Student: The target is ribonuclease VapC from Acidobacteriota: MKGYLLDTNVVSELRKGDRGNRKLAEWYRQRAKRELFLSVITLAEIRRGIALIQRRDPLQAAVLERWCETLQTEFGRVGHLLPVAPAEASVWGGLMALRTLPILDAFLAATARTHQLTLVTRNEEDFAGLPIDLVNPFA

The starting nanobody, numbered sequentially, is: QVQLQESGGGLVQAGGSLRLSCAVSGINDPASLFYWYRQAPGKQRELVAIIDEDGRTNYADSAKGRFTISRDNTKNTVYLQMDNLKPEDTAVYYCNADLFGFNYWGQGTQVTVSS

Structure prediction before any mutation:
Amino acid sequence: MKGYLLDTNVVSELRKGDRGNRKLAEWYRQRAKRELFLSVITLAEIRRGIALIQRRDPLQAAVLERWCETLQTEFGRVGHLLPVAPAEASVWGGLMALRTLPILDAFLAATARTHQLTLVTRNEEDFAGLPIDLVNPFA
Amino acid sequence: QVQLQESGGGLVQAGGSLRLSCAVSGINDPASLFYWYRQAPGKQRELVAIIDEDGRTNYADSAKGRFTISRDNTKNTVYLQMDNLKPEDTAVYYCNADLFGFNYWGQGTQVTVSS
């Protein structure tokens, strides 16, 4: 299956749209939406960020909440919001035995490998040497 | 190609009203979120209002009680009704539409409120 798993930093930059990184915006416009996938790990990271700012900037937290809800609905509606299941856990164990990574990055890598997706990231070195396909649209 | 076109700006006296519109073309599905932002000369762009596809809204404090965001999904259009306008509302107003996490921006429409 041809497809792209977006890491959390990529999703956050996509939110900036035409006012964000120009190379990412150009890459995004050339993708069919059916090619794009999210992990539940990315939703978890976004939800953590919303919770951290809730007190000091409740308007921004509400904006991010609406945005996060639409990501969940849009990607979920087309079956492209990927869970962490036993298959991902098995791949995760194998990847972490090859090279120690931050726990959540390893789950993103495991999700990409499980579903034969290309992981889209700004930080290629974070995943160097792992048996996964990478693309960095920021380069 | 997705494009956003604002209209409805102009010059108005303090206390007056304007209704801004923003039509989205180049897509078949309604936008998931619409936003209105504004930017006054020499100031940072600020959020004014947001509306999701279920019609739920949020407003900046400066807009509450005076501005109303609404949408027409059959026309893929968002509106900003601005009442009791004040000189400090003078700004370029931008619409923004969100699809699959990506935000598309309009070119902006000038609103000028005279004393």
């Amino acid at each position: 299956m041809k497809g792209y798993l977006l890491d959390t930093n990529v999703v956050s930059e996509l939110r900036k749209g035409d006012r964000g990184n120009r190379k990412l915006a150009e890459w995004y416009r050339q993708r069919a939406k059916r090619e794009l996938f999210l992990s539940v790990i990315t939703l978890a990271e976004i939800r953590r960020g919303i919770a951290l700012i809730q007190r000091r900037d409740p308007l921004q937290a509400a904006v991010l909440e609406r945005w996060c809800e639409t990501l969940q609905t849009e990607f979920g509606r087309v079956g492209h919001l990927l869970p962490v299941a036993p298959a991902e856990a098995s791949v995760w164990g194998g990847l972490m035995a090859l090279r120690t990574l931050p726990i959540l990055d390893a789950f993103l890598a495991a999700t990409a490998r499980t579903h034969q997706l290309t992981l889209v990231t700004r930080n290629e070195e974070d995943f160097a040497g792992l048996p996964i396909d990478l693309v960095n649209p920021f380069a | 190609q997705v494009q956003l076109q604002e209209s409805g700006g102009g010059l108005v006296q303090a206390g007056g009203s304007l209704r801004l519109s923003c039509a989205v073309s180049g897509i078949n599905d309604p936008a998931s979120l619409f936003y209105w932002y504004r930017q006054a000369p020499g100031k940072q762009r600020e959020l004014v209002a947001i509306i999701d596809e279920d019609g739920r809204t949020n407003y900046a404090d400066s807009a509450k009680g005076r501005f109303t965001i609404s949408r027409d999904n059959t026309k893929n259009t968002v509106y900003l009704q601005m009442d009791n306008l004040k000189p400090e509302d003078t700004a370029v107003y931008y619409c923004n539409a969100d699809l699959f996490g990506f935000n598309y921006w309009g070119q902006g429409t000038q609103v000028t409120v005279s004393s």

Tutor: All structures and binding effects here are computed, not measured, and may be mistaken.

Student: What does p.Phe102Lys/p.Tyr104Trp do in the binder's CDR3?

Tutor: It is predicted to bind more weakly. Phe102 lies against target Leu14, Gly17, Asp18, Ala25 and Tyr28, while Tyr104 only grazes the surface. Neither replacement can be placed reliably. Lysine probably suits this largely nonpolar patch poorly, though either mutation could be responsible.

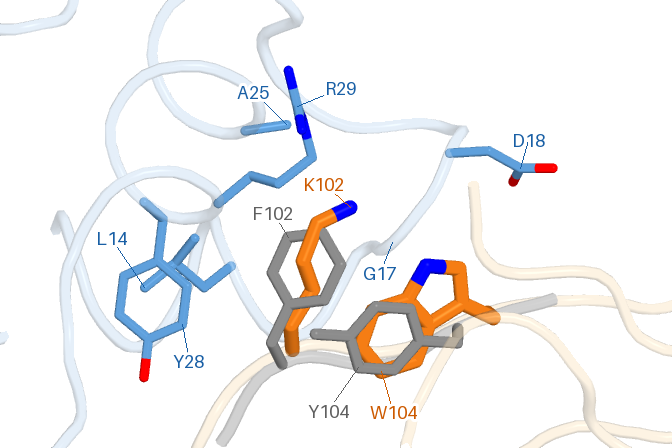
Mutations p.Phe102Lys/p.Tyr104Trp near target Leu14 and Tyr28, with old side chains gray, new ones orange and target residues blue. These views use one predicted model apiece and draw its polar contacts as dashes; the description keeps to bonds found in a majority of the models.

Student: And p.Arg56Ser/p.Tyr59Trp in CDR2?

Tutor: Predicted binding is much weaker. Arg56 rests against target Arg66 and forms a salt bridge with target Glu69, which serine cannot replace. Binder Tyr59 hardly reaches the target. Both new side chains have uncertain positions, so blaming the bridge is tentative.

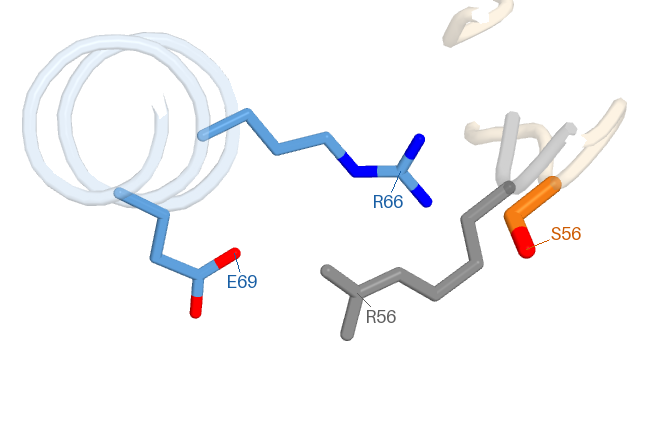
Mutation p.Arg56Ser beside target Arg66 and Glu69.

Student: What about p.Ile50Leu/p.Leu99His, in CDR2 and CDR3?

Tutor: This candidate is predicted to bind much more tightly and becomes the parent. Residue 50 still touches target Val63 and Arg66, and residue 99 keeps its backbone hydrogen bond to target Tyr28. Binder Phe100 gains contacts with target Tyr28 and Val78, and binder Asp98 no longer sits near the like-charged target Glu74, although Asn103 loses a backbone bond to the target. CDR3 may settle better overall.

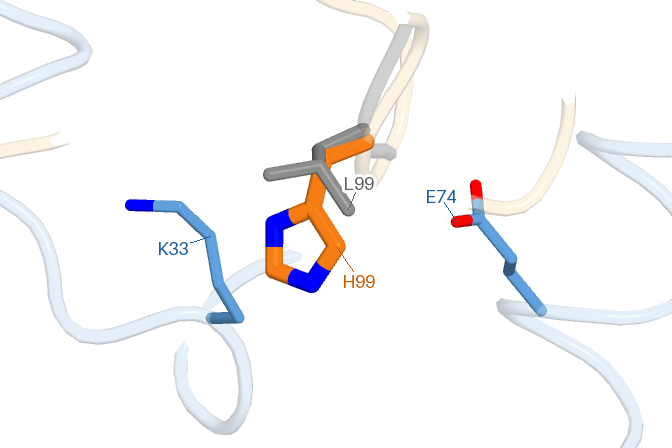
Mutation p.Leu99His near target Lys33 and Glu74.

Student: How does p.Asn103Gly in CDR3 fare?

Tutor: It is predicted to bind more tightly and is carried forward. Asn103 only skims the target from Leu14 to Asp18. Gly103 makes a backbone-to-backbone hydrogen bond with target Leu14, and binder Trp105 bonds to the backbone of target Lys16. Flexible glycine probably lets the main chains fit together.

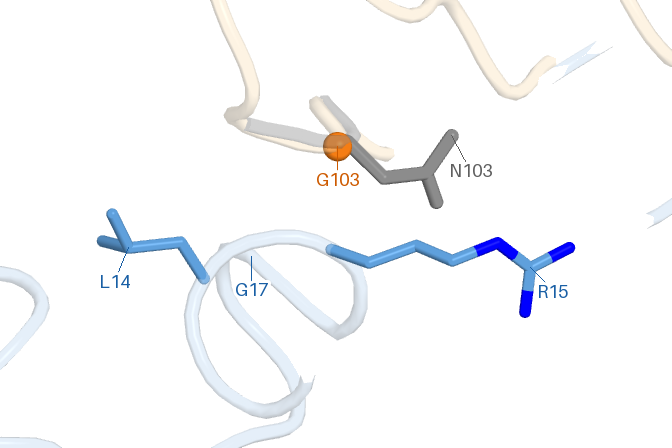
Mutation p.Asn103Gly beside target Leu14, Arg15 and Gly17.

Student: And p.Leu33Ile in CDR1?

Tutor: The prediction is weaker binding. Leu33 contacts Arg66, Trp67 and Thr70 on a target helix, whereas isoleucine keeps only Arg66. Branching nearer the backbone may fit less well in this parent. A salt bridge from binder Glu53 to target Arg77 also disappears.

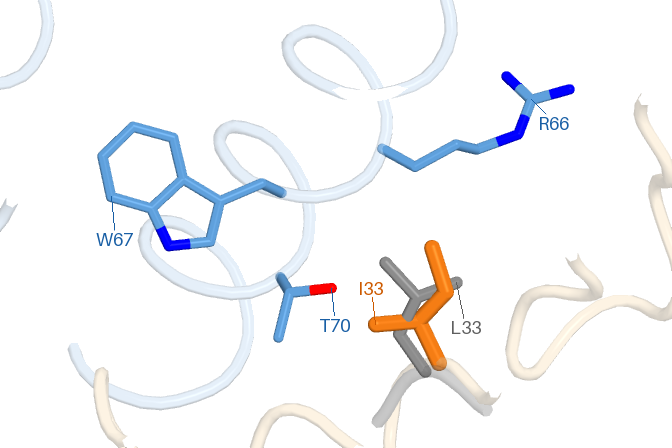
Mutation p.Leu33Ile facing target Arg66, Trp67 and Thr70.

Student: What about the pair p.Leu33Ile/p.Leu50Ile?

Tutor: It is predicted to bind much more weakly. Residue 33 again loses target Trp67 and Thr70, and residue 50 loses target Arg66. The drop exceeds that for p.Leu33Ile alone, suggesting that Leu50 itself matters.

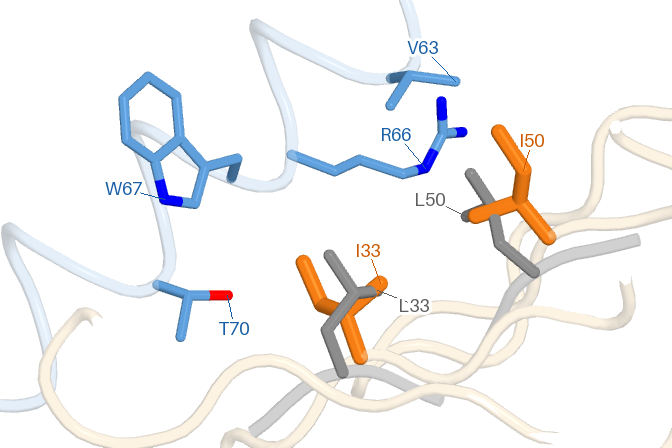
Mutations p.Leu33Ile/p.Leu50Ile with target Val63, Arg66, Trp67 and Thr70.

Student: What happens with p.Gly103Ser?

Tutor: The candidate is predicted to bind more weakly. Serine keeps the bond to target Leu14 and adds others to the backbones of target Arg15 and Asp18, but binder Trp105 loses its bond to target Lys16. Extra hydrogen bonds may not repay the cost of accommodating a side chain.

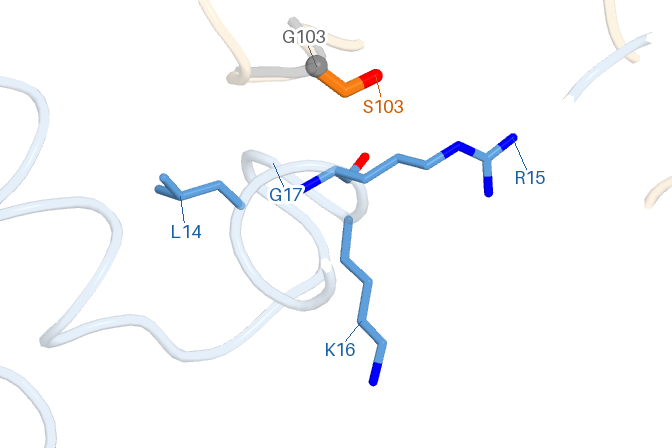
Mutation p.Gly103Ser beside target Leu14, Arg15 and Lys16.

Student: And p.Gly101Lys, also in CDR3?

Tutor: Much weaker binding is predicted. Lysine retains the backbone bond to target Arg15, touches target Leu71 and Phe75, and pairs with target Glu74. However, binder His99 and Phe100 lose contacts with target Tyr28 and Val78, respectively. The long, charged side chain may unsettle the loop and be costly to bury.

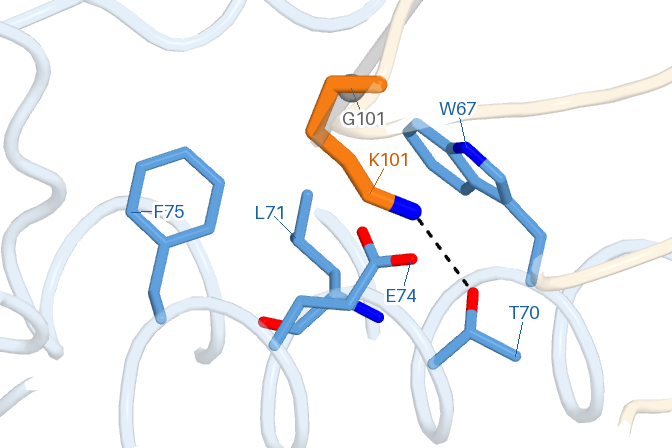
Mutation p.Gly101Lys among target Leu71, Glu74 and Phe75.

Student: How about p.Gly103His?

Tutor: It is predicted to bind more weakly. Histidine preserves the bond to target Leu14 and leans on target Arg15, while binder Ser32 loses target Thr70 and Glu74. Asparagine, serine and histidine all trail glycine, consistent with limited room or a need for flexibility.

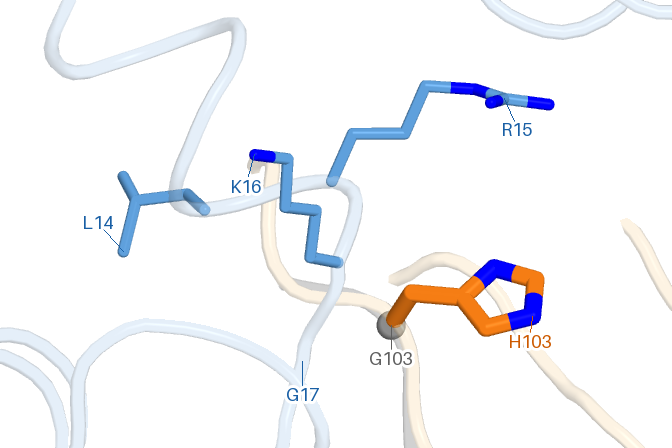
Mutation p.Gly103His near target Leu14 and Arg15.

Student: What does p.Tyr35Leu do in CDR1?

Tutor: Predicted binding is about the same, so the parent stays. Tyr35 only brushes target Arg15, Val63 and Trp67. Leucine settles against that valine, but binder Leu33 loses target Thr70, perhaps cancelling the gain.

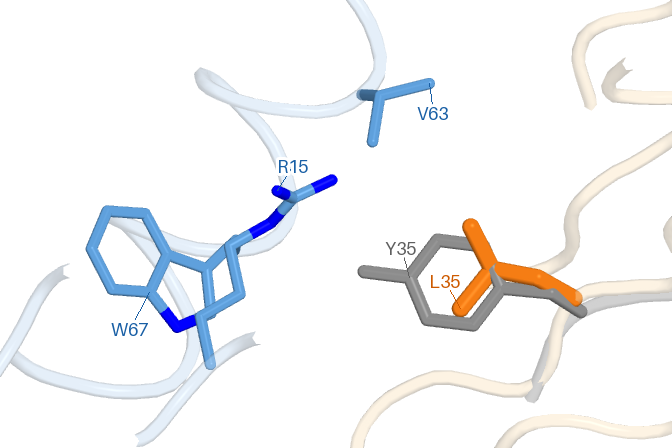
Mutation p.Tyr35Leu with target Arg15, Val63 and Trp67.

Student: And p.Tyr35Gly/p.Phe102Trp?

Tutor: This pair is predicted to bind more weakly. Gly35 makes no lasting contact, while Trp102 covers phenylalanine's patch plus target Asp18. Binder Leu33 loses target Trp67, and hydrogen bonds to target Tyr28 and Lys16 disappear. Either a gap at 35 or bulk at 102 could be the cause.

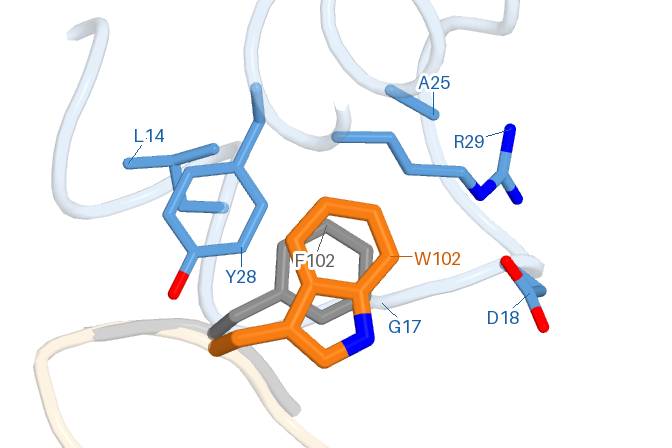
Mutation p.Phe102Trp near target Leu14, Ala25 and Tyr28.

Student: What about p.Asp52Val/p.Asn58Ile in CDR2?

Tutor: It is predicted to bind more tightly and becomes the parent. Asp52 and Asn58 give up a salt bridge and a hydrogen bond to target Arg66. Val52 still lies against that arginine without putting negative charge near target Glu69, and Ile58 meets target Ala62. Reduced repulsion and nonpolar contact plausibly outweigh the losses, but neither mutation is tested alone.

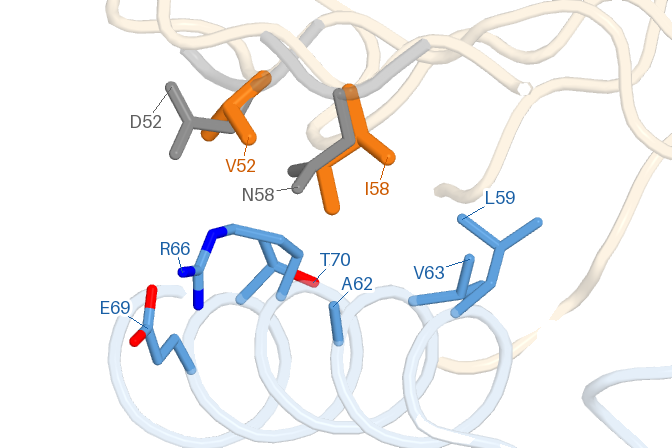
Mutations p.Asp52Val/p.Asn58Ile facing target Ala62, Arg66 and Glu69.

Student: How does p.Leu33Ile/p.Glu53Phe compare?

Tutor: Predicted binding is essentially unchanged, and the pair is not kept. Here Ile33 retains target Arg66, Trp67 and Thr70, so its effect seems to depend on its neighbors. In CDR2, residue 53 trades one marginal contact, target Arg77, for another, Thr73.

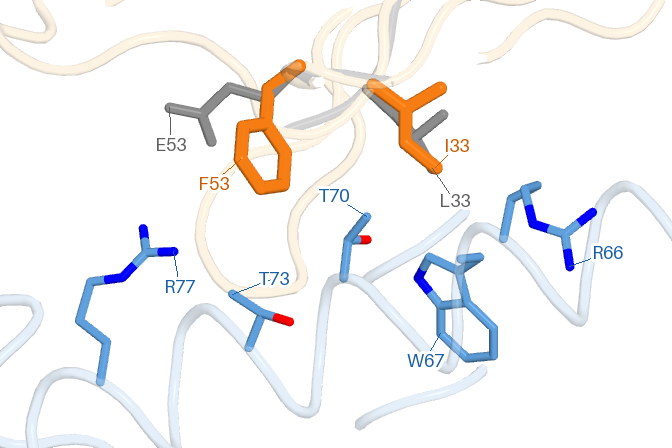
Mutations p.Leu33Ile/p.Glu53Phe with target Trp67, Thr70, Thr73 and Arg77.

Student: And p.Val52Thr/p.Arg56Val?

Tutor: It is predicted to bind about as tightly, leaving the parent in place. Threonine, shaped like valine, keeps contact with target Arg66. Val56 loses the salt bridge to target Glu69 but also removes a positive charge beside target Arg66, and these effects may balance.

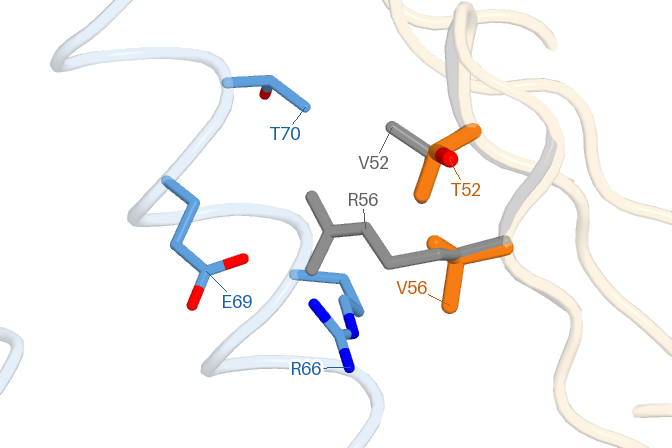
Mutations p.Val52Thr/p.Arg56Val beside target Arg66 and Glu69.

Student: What happens with p.Leu50Tyr/p.Asp98Leu?

Tutor: The candidate is predicted to bind much more weakly. Residue 50 shifts from target Val63 to Arg66. Leu98 in CDR3 presses on target Trp67, which aspartate only grazes, but binder Leu33 loses that tryptophan and binder Ile58 loses target Ala62. The new side chains may crowd their neighbors off the helix.

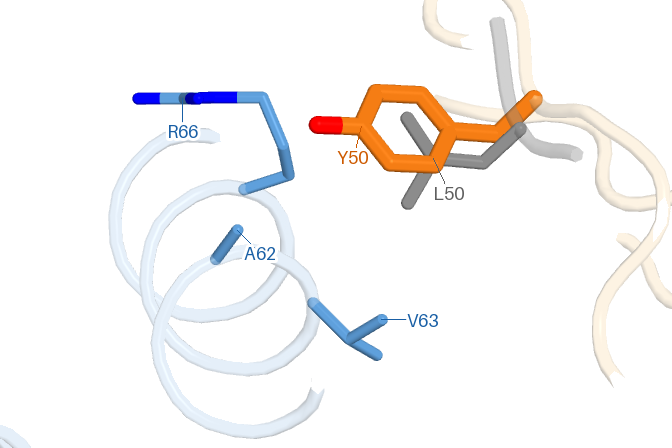
Mutation p.Leu50Tyr facing target Ala62, Val63 and Arg66.

Student: And p.Asp98Glu?

Tutor: Little change in binding is predicted, so Asp98 stays. The longer glutamate reaches target Arg15 for a salt bridge and target Trp67 for a hydrogen bond. Binder Ser32 and Leu33 each lose a packing contact, which may offset those gains.

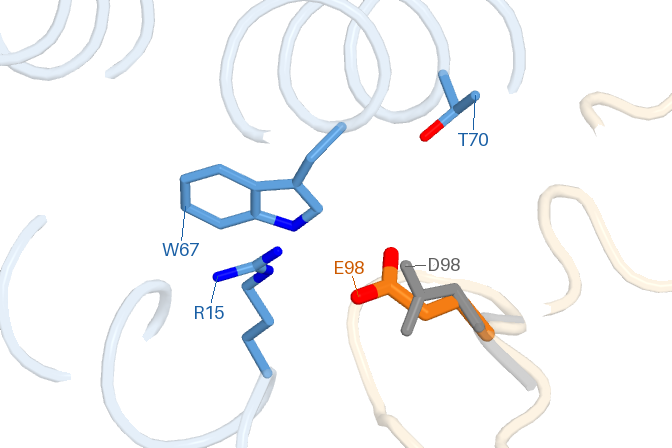
Mutation p.Asp98Glu near target Arg15 and Trp67.

Student: How about p.Leu50Phe?

Tutor: It is predicted to bind much more weakly. Phenylalanine keeps target Val63 and adds Arg66, so the contacts alone do not explain this. Taken with the tyrosine candidate, it suggests that an aromatic ring fits poorly here.

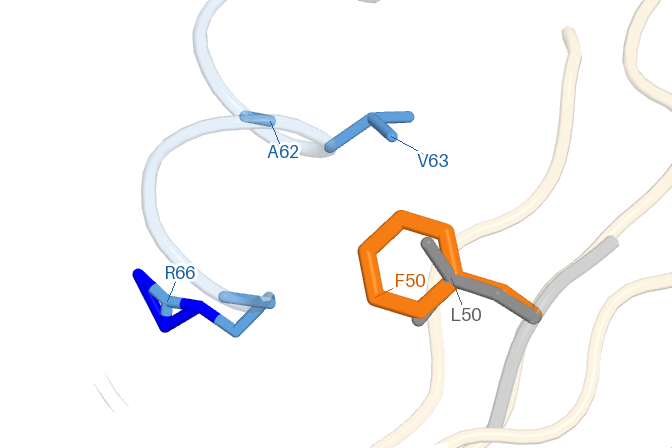
Mutation p.Leu50Phe beside target Ala62, Val63 and Arg66.

Student: What does p.Phe100Ile/p.Phe102Trp do?

Tutor: Weaker binding is predicted. Ile100 keeps its backbone bonds and touches target Lys33 and Phe75, but no longer packs against target Glu74 and Val78. Trp102 meets the same residues as phenylalanine, and binder His99 loses its bond to target Tyr28. Reduced coverage at 100 may matter, though both Trp102 candidates lose that bond, so tryptophan may contribute.

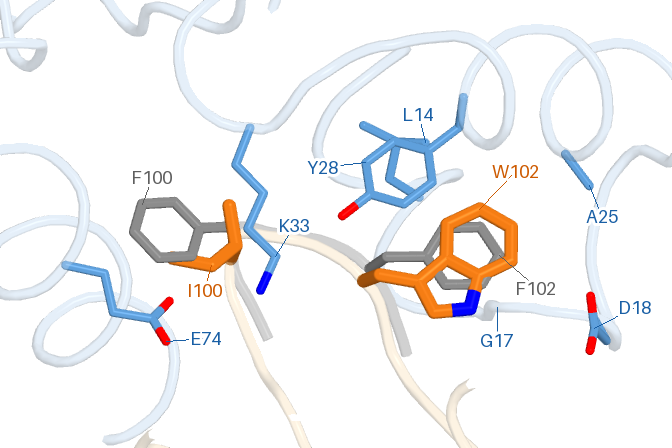
Mutations p.Phe100Ile/p.Phe102Trp with target Leu14, Tyr28, Lys33 and Glu74.

Student: Which candidate is best overall?

Tutor: The one carrying p.Ile50Leu/p.Asp52Val/p.Asn58Ile/p.Leu99His/p.Asn103Gly, which is predicted to bind much more tightly than the start, with a confidently modelled interface.

Its sequence is: QVQLQESGGGLVQAGGSLRLSCAVSGINDPASLFYWYRQAPGKQRELVALIVEDGRTIYADSAKGRFTISRDNTKNTVYLQMDNLKPEDTAVYYCNADHFGFGYWGQGTQVTVSS

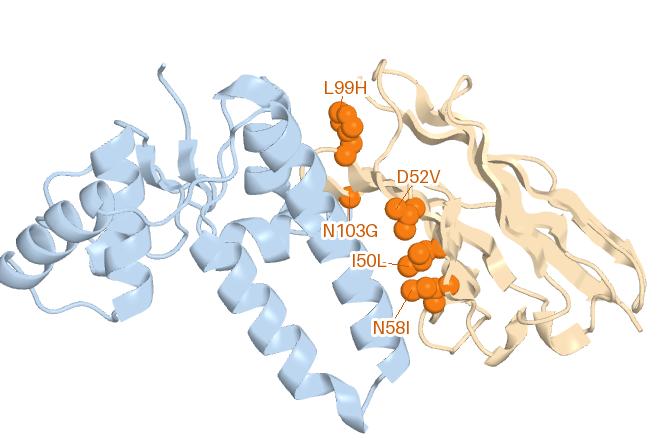
The final complex, with the target pale blue, the binder pale orange and side chains that differ from the start as orange spheres.

Student: So what does this target want from a binder?

Tutor: The predictions favor medium-sized aliphatic side chains along the target helix from Ala62 to Thr70: binder Leu33 and especially Leu50, with Val52 and Ile58 as a pair. In CDR3, alongside His99, they favor Phe100 against target Phe75 and Val78, and Phe102 against target Leu14, Ala25 and Tyr28. Binder positions 101 and 103 do best as glycines, bonding to the target backbone around Leu14 and Arg15.

They disfavor aromatic rings at binder position 50, side chains at 101 or 103, and the tested pairs that replace either CDR3 phenylalanine. An added salt bridge or hydrogen bond brings no predicted gain where it displaces existing contacts.